Client: This site on a bacterial GNAT family N-acetyltransferase mixes acidic side chains, a largely polar helix and a greasy proline and phenylalanine patch. How does a minibinder cover it without burying polar groups that have no partner?

The target sequence is: MSRIIDYTDAHASDFKRINVEWLEKYQLLESHDIQMLDDPRGTIINTGGVIYLAEDNGAIIGSAALIHEHDGVYELAKMTVVPPWRGKGISKLLLEKCLDTARTLGAKKIILFSNDQLQTAIGLYEQYGFKHIHVTDSPFVTANVKMELVF

The starting binder is: MALSREEQIELVRRLIAGFEEVAEAHRRGESRESLERKGEEVFERIKRESGLPEASFRRYRWFFKRYLRKNPANLKYFLGFLRIELADLLQ

Modelled complex:
């Protein structure tokens, strides 16, 4: 049975592990990811963001984060579900939790950066109303997809 | 703007040196506004001295603003990012 839980510092190593795994697999791991995953409390939580985890029988099997950028703008990042648990709707639960939180925080929009190798995730974002926008001068070397959802 | 590997290493080394000076100013208690100004001065100095186009700095300016905007103590994360960049380039 899978459930969505709040991040705590005890989850730091699990959160890093599940995200490094897919980022390395697709050759998408950048220096900013390493810095963020080394200190999620300092780089995400303490700057006004949130991290949600998917937990199944004590194991951390997925994550999603909202990073506060400025004003009412948040970035959806670090969205993953580990392979054995894919295809079970867990990514939908994580995304829905992030959307509900963004609404509660008064967000004006959510942006995200992705890569066209990640078609299943991109399709999920499209289903929830995210629209593609131009990726010019992205600060992320490996990002060739940018999307936004305006509230 | 494809810099050679050697050019990128030199750029990152100069950024680290400049932002270590900004970090020292933070330790001395300078305000966030002063640290922002000093950081922009580091970018402009390196750009002027190197002759590199603005495009070479845009990514680093973006991350500097992301980290410092919220709290000057976050300057350590920007320096950490730069050091990871350098380590990767030296591999």
């Amino acid at each position: 049975m899978s459930r969505i839980i709040d991040y705590t510092d005890a989850h730091a190593s699990d959160f890093k592990r599940i995200n490094v795994e897919w980022l390395e697999k697709y050759q998408l791991l950048e220096s900013h990811d390493i810095q963020m995953l080394d200190d999620p409390r300092g780089t995400i939580i303490n700057t006004g963001g949130v991290i949600y985890l998917a937990e199944d029988n004590g194991a951390i099997i997925g994550s999603a984060a909202l990073i506060h950028e400025h004003d009412g703008v948040y970035e959806l990042a670090k969205m993953t579900v580990v392979p054995p648990w894919r295809g079970k709707g867990i990514s939908k639960l994580l995304l829905e939790k992030c959307l509900d939180t963004a609404r509660t925080l008064g967000a004006k929009k959510i942006i995200l950066f992705s890569n066209d190798q990640l078609q299943t995730a991109i399709g999920l974002y499209e289903q929830y109303g995210f629209k593609h926008i131009h990726v010019t001068d992205s600060p992320f070397v490996t990002a060739n997809v940018k999307m936004e959802l305006v509230f | 703007m494809a810099l050679s590997r050697e050019e990128q290493i030199e750029l990152v080394r100069r950024l680290i040196a400049g932002f270590e000076e900004v970090a020292e100013a933070h330790r001395r208690g300078e305000s966030r506004e002063s640290l922002e100004r000093k950081g922009e001065e580091v970018f402009e100095r390196i750009k002027r001295e190197s002759g590199l186009p603005e495009a070479s700095f845009r990514r680093y300016r973006w991350f500097f603003k992301r980290y410092l905007r919220k709290n000057p103590a976050n300057l350590k994360y920007f320096l950490g990012f730069l050091r990871i960049e350098l380590a990767d380039l030296l591999q």

Consultant: Mainly with its third and fourth helices. On helix 3, R58, R59, R66 and R69 pair with target carboxylates, while W62 and F63 cover target P139 and F140. Helix 4 lies along the target from S31 to T43. All structures and binding effects here are computed, and would take experiments to confirm.

Client: What comes of R to Q at position 69 with E to T at position 85?

Consultant: Predicted binding is much weaker, with no reliable bound arrangement. Binder R69 makes a salt bridge and a backbone hydrogen bond with target E69, and binder E85 hydrogen bonds to target S31. Glutamine lacks the charge and threonine the reach, so either could be responsible.

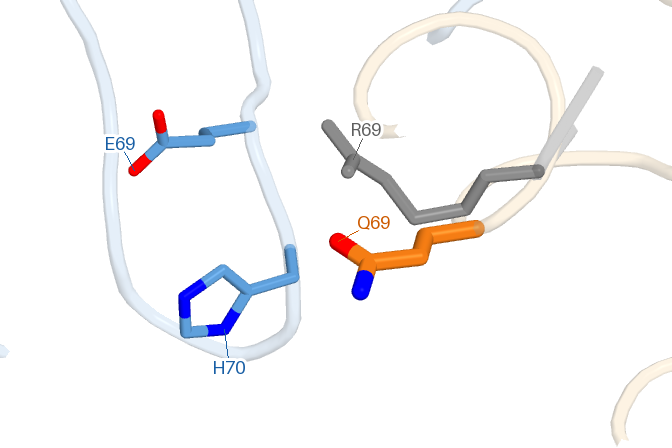
R to Q at position 69 beside target E69 and H70, with the old side chain gray, the new one orange and target residues blue. Here and below, any dashes link polar atoms that lie close in one sampled model; the discussion ignores those that don't recur across predictions.

Client: And G to A at position 18, W to R at position 62 and I to R at position 84?

Consultant: Computed binding goes down sharply, and the mutant's placement is uncertain. Binder G18 has no lasting target contact, but W62 rests on target P139 and F140, and I84 on target S31, I34 and Q35. Putting charges into these packed positions is plausibly costly, though the mutations cannot be separated.

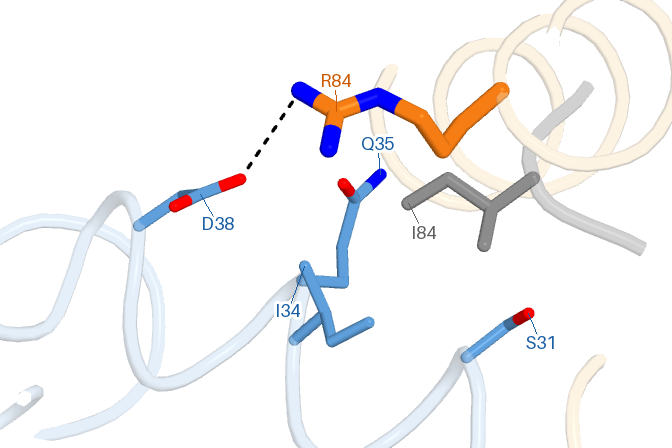
I to R at position 84, with target S31, I34, Q35 and D38.

Client: What about G to L at position 80 alone?

Consultant: It is predicted to be very harmful, leaving no convincing complex. Binder G80, on helix 4, only grazes target Q35. I infer that having no side chain lets the helix approach closely, and that leucine does not fit.

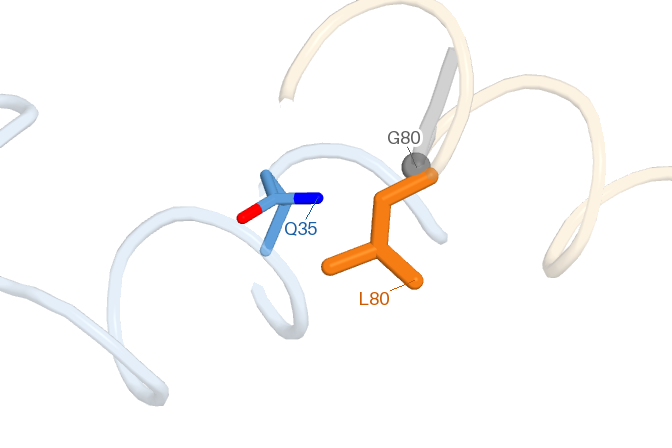
G to L at position 80 near target Q35, with the mutant laid onto the working design's pose.

Client: How does F to H at position 81 fare?

Consultant: Predicted binding is reduced. Binder F81 lies against target S31 and H32, whereas the mutant cannot be placed with confidence. Histidine keeps a ring but is smaller and more polar, which suggests that this spot prefers a nonpolar surface.

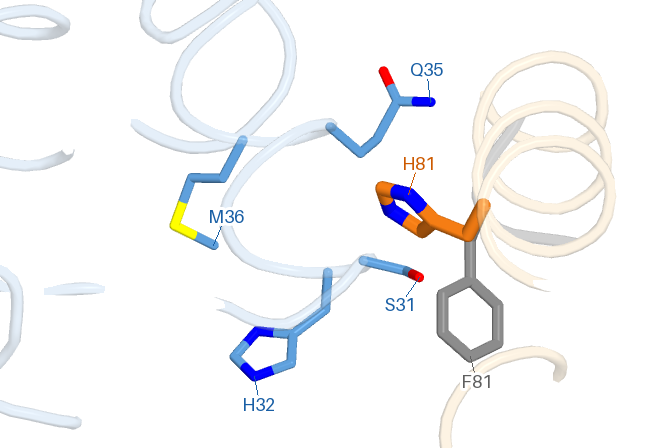
F to H at position 81, overlaid on the working design's pose, with target S31, H32, Q35 and M36.

Client: Suppose we combine S to D at position 56, K to H at position 70 and I to L at position 84.

Consultant: Predicted binding is improved, and this becomes the working design. In the binder's loop, H70 touches target T47 and H68 as lysine does, but its hydrogen bond now goes to the H68 backbone. Binder L84 keeps isoleucine's neighbors, and position 56 has no steady contact either way. The less flexible histidine may help, but no single mutation can take the credit.

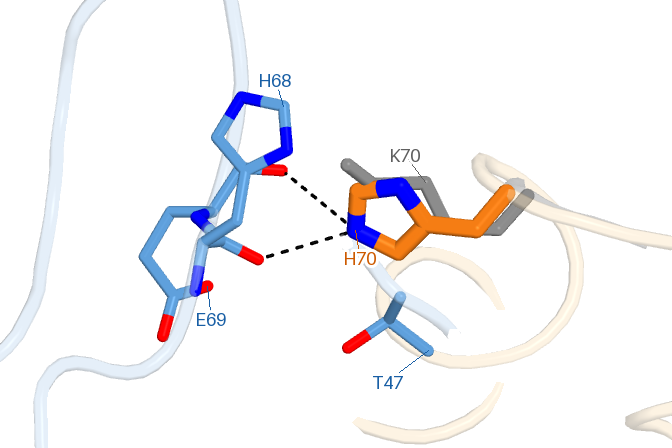
K to H at position 70, with target T47, H68 and E69.

Client: What does F to Y at position 63 do?

Consultant: The modelled interface deteriorates severely, and no dependable docking remains. Binder F63 nestles against target H32, P139 and F140. Tyrosine adds only a hydroxyl, so there is probably no room or no hydrogen bond partner at the ring's tip.

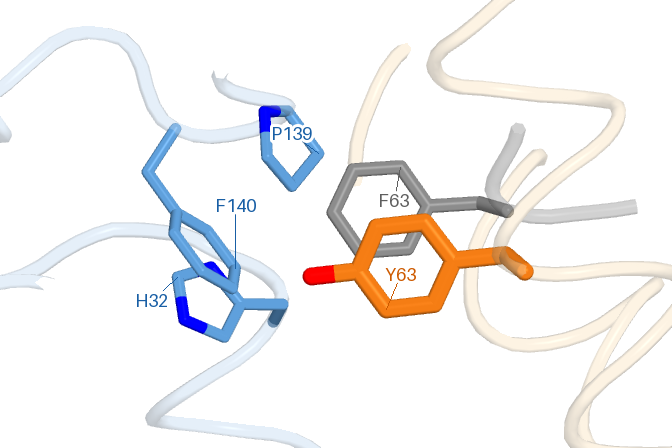
F to Y at position 63, with target H32, P139 and F140.

Client: And R to H at position 32, A to R at position 55 and L to I at position 68?

Consultant: Predicted binding is essentially unchanged, so the working design stays. None of these binder positions steadily touches the target before or after. Binder Y77 loses its packing against target Q35, with no evident net cost.

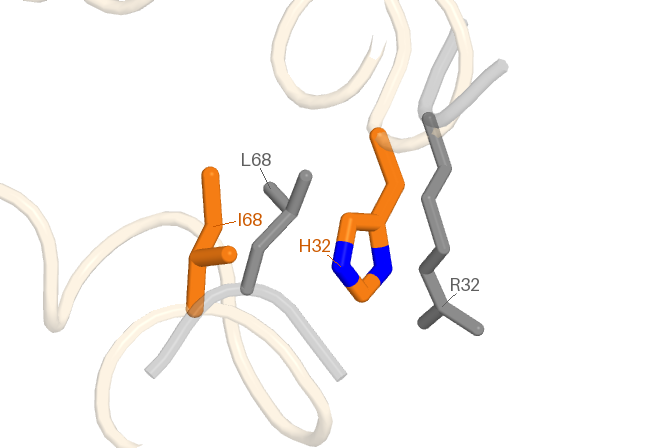
R to H at position 32 and L to I at position 68, with no target residue close enough to draw.

Client: What about R to D at position 59 with E to A at position 85?

Consultant: Computed binding falls a long way, without a trustworthy bound structure. Binder R59 lies on target P139 and V141 and hydrogen bonds to the P139 backbone. Aspartate cannot donate that bond and brings negative charge to an acidic area. Alanine also gives up the side chain that meets target S31, so both mutations are suspects.

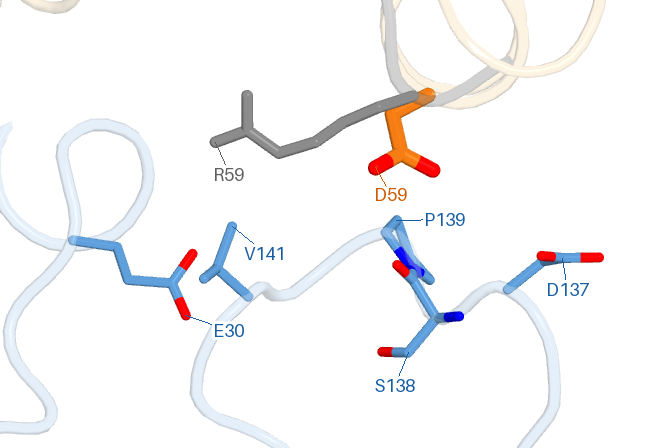
R to D at position 59, overlaid on the working design's pose, with target E30, D137, P139 and V141.

Client: How about W to Y at position 62 with F to L at position 81?

Consultant: Predicted binding is weaker. Binder Y62 still covers target P139 and F140 and adds hydrogen bonds to target E69 and E75, while L81 retains target S31 and H32. Binder Y67 and H70 gain hydrogen bonds too. However, binder R59 leaves target V141, binder F63 leaves target P139, and binder R69 loses its salt bridge. The new polar contacts apparently fail to repay those losses and the smaller side chains.

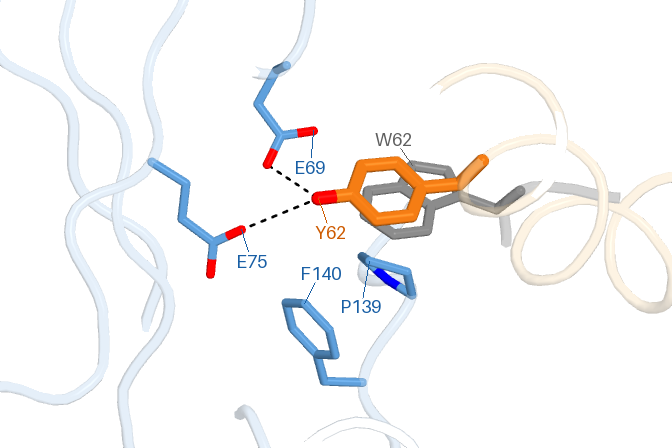
W to Y at position 62, with target E69, E75, P139 and F140.

Client: What follows from E to R at position 40, K to R at position 65 and Y to F at position 67?

Consultant: Together they are predicted to be very harmful. Binder positions 40 and 65 stay off the target, and the ring at 67 goes from brushing target Q35 to brushing Q35 and T43. Binder H70 loses its hydrogen bond to the target H68 backbone, but the contacts do not explain so large a drop.

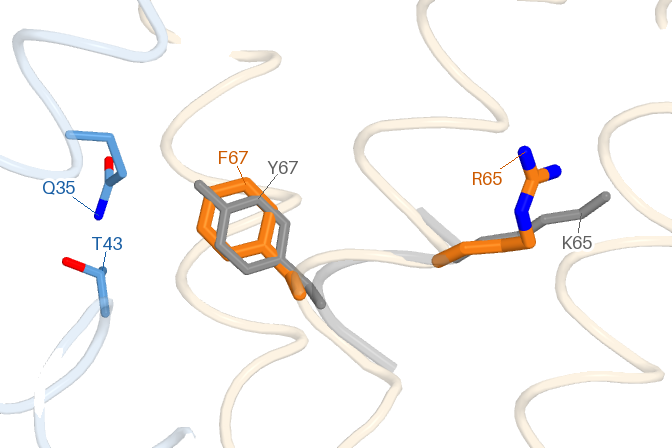
Y to F at position 67 and K to R at position 65, with target Q35 and T43.

Client: And Y to F at position 67 with L to I at position 68?

Consultant: Computed binding goes up, and both mutations join the working design. Binder F67 now settles against target Q35, which tyrosine only skims, while position 68 remains out of contact. Binder N74 gains a hydrogen bond to the target G42 backbone, although binder H70 loses its bond to target H68, and binder Y77 loses contacts with target Q35 and G42. Dropping the hydroxyl may let the ring seat better, but each mutation has also appeared in a mutant that brings no gain, so context seems to matter.

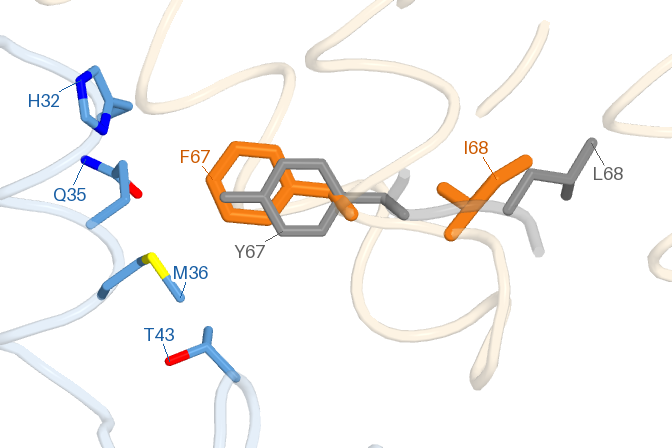
Y to F at position 67 and L to I at position 68, with target H32, Q35, M36 and T43.

Client: What happens with L to H at position 84?

Consultant: The modelled interface improves, making this the working design. Like leucine, binder H84 sits against target S31 and I34, and it adds a hydrogen bond to S31. A ring that can both pack and hydrogen bond seems suited to this partly polar spot. Elsewhere, binder H70 regains its bond to target H68, Y77 returns to target G42 and the G80 backbone bonds to target Q35, while the bond from binder N74 disappears.

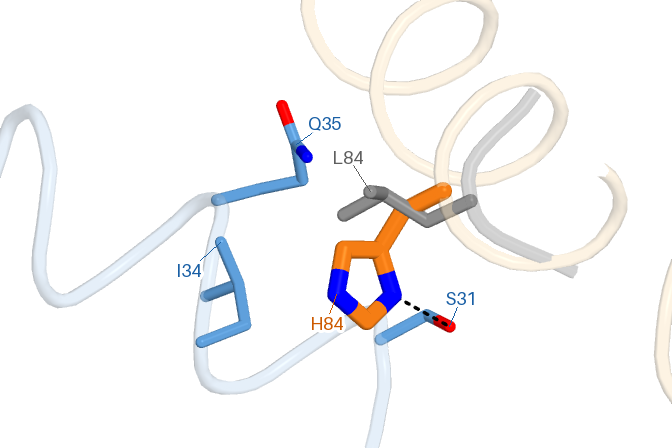
L to H at position 84, with target S31, I34 and Q35.

Client: What about R to G at position 59 with R to M at position 66?

Consultant: Predicted binding is greatly reduced, and the complex is no longer well defined. Binder R59 forms a salt bridge with target E30 besides holding the P139 loop, and binder R66 pairs with target E69 and E75. Neither replacement is charged, and glycine may also loosen the helix.

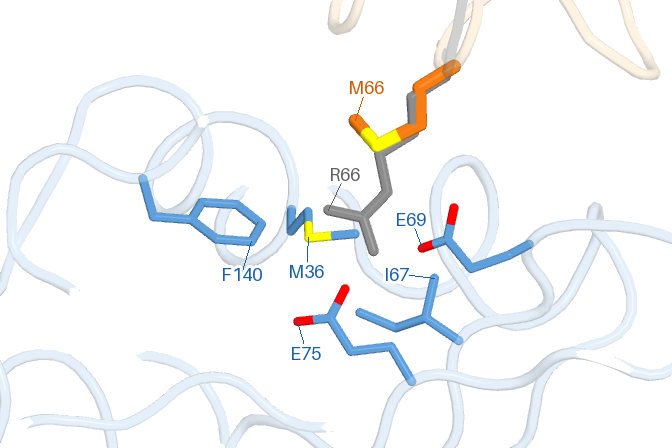
R to M at position 66, overlaid on the working design's pose, with target M36, I67, E69, E75 and F140.

Client: And E to Q at position 7?

Consultant: It is predicted to be harmless, but offers no gain and is not kept. Neither side chain at this helix 1 position makes a lasting contact with the target.

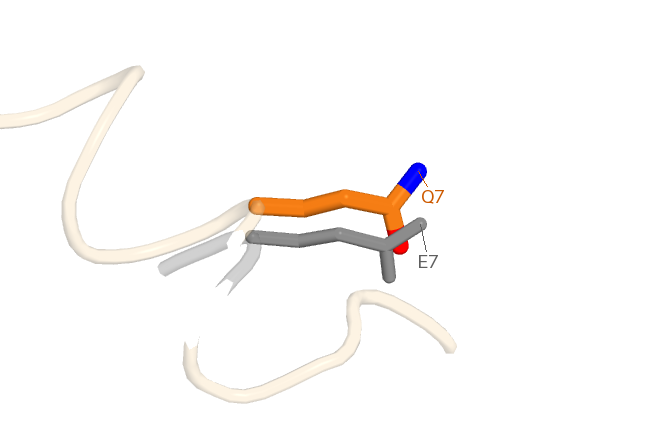
E to Q at position 7, with no target residue near enough to show.

Client: How do F to A at position 63, Y to R at position 77 and E to L at position 85 fare?

Consultant: Computed binding drops steeply, with no credible placement. Alanine removes the binder ring that meets target H32, P139 and F140, and leucine cannot reproduce glutamate's hydrogen bond to target S31. Binder Y77 hydrogen bonds to target D39 and lies over G42 and T43, a fit that arginine may not match despite its complementary charge. Any of these could contribute.

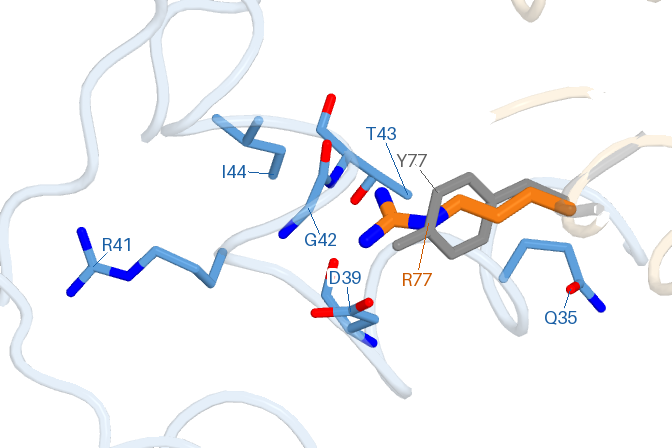
Y to R at position 77, overlaid on the working design's pose, with target Q35, D39, G42 and T43.

Client: What of W to I at position 62, R to H at position 66 and H to T at position 84?

Consultant: Predicted binding is far weaker, and how the mutant would sit is unclear. Each replacement is smaller. Isoleucine probably covers less of target P139 and F140, the mostly neutral histidine is a poor partner for target E69 and E75, and threonine may fall short of target S31 and I34. Their separate costs are unknown.

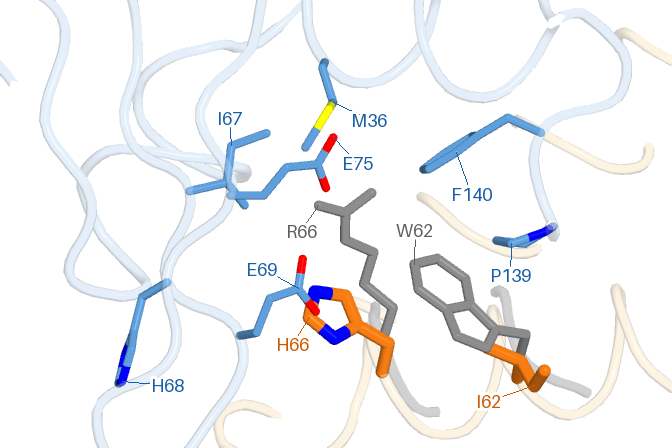
R to H at position 66 and W to I at position 62, overlaid on the working design's pose, with target E69, E75, P139 and F140.

Client: And E to R at position 40 by itself?

Consultant: Predicted binding is about the same, so the working design stands. Binder position 40 has no steady target contact with either charge. That casts suspicion on K to R at position 65 in the earlier mutant containing both, although the background differs and that mutation never appears alone.

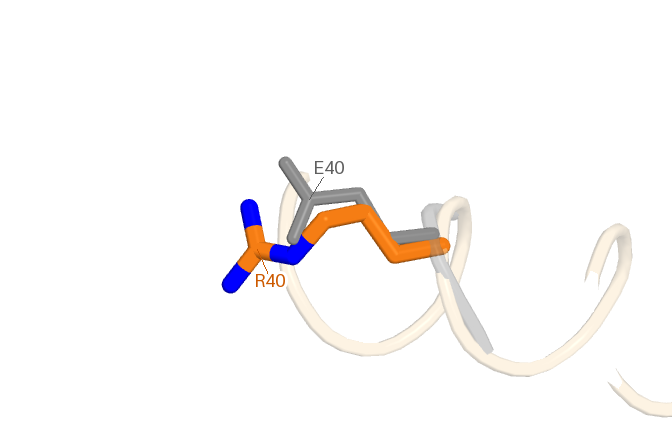
E to R at position 40, with no target residue within drawing range.

Client: Which design comes out best overall?

Consultant: The one with S to D at position 56, Y to F at position 67, L to I at position 68, K to H at position 70 and, by way of leucine, I to H at position 84. Its predicted binding is much stronger than the starting binder's, and its interface is modelled with confidence.

Its sequence is: MALSREEQIELVRRLIAGFEEVAEAHRRGESRESLERKGEEVFERIKRESGLPEADFRRYRWFFKRFIRHNPANLKYFLGFLRHELADLLQ

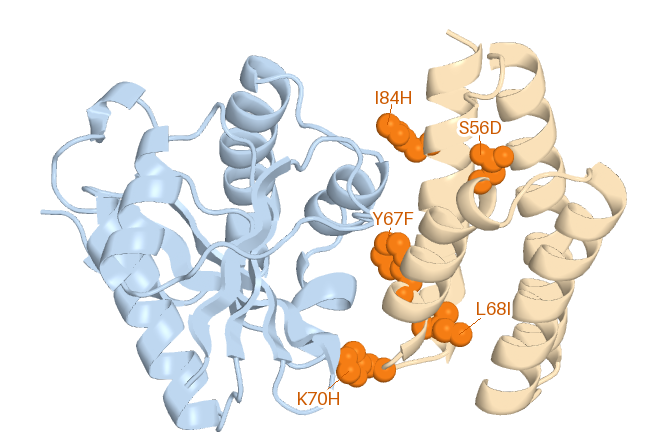
The whole final complex, with the target pale blue, the binder pale orange and side chains that differ from the start as orange spheres.

Client: So what does this target want from a binder?

Consultant: The predictions favor long, positive side chains along helix 3: R58 for target D137, R59 for target E30 and the P139 backbone, R66 for target E69 and E75, and R69 for target E69. Among these, they favor the large aromatic faces of binder W62 and F63 over target P139 and F140. Support for the arginines and W62 comes from contacts and combined mutations, and R58 is never varied.

Further along, the favored binder has F67 against target Q35, H70 at the target H68 backbone and Y77 bonded to target D39. Helix 4 does best with a tiny G80, a nonpolar F81, and hydrogen bonding side chains at 84 and 85 facing target S31. Histidine at 84 is the only gain traced to a single mutation.

The predictions argue against bulk at binder position 80, a hydroxyl on the ring at 63 and a polar ring at 81. Less directly, they disfavor removing the interface arginines, shrinking or charging W62, and giving up E85.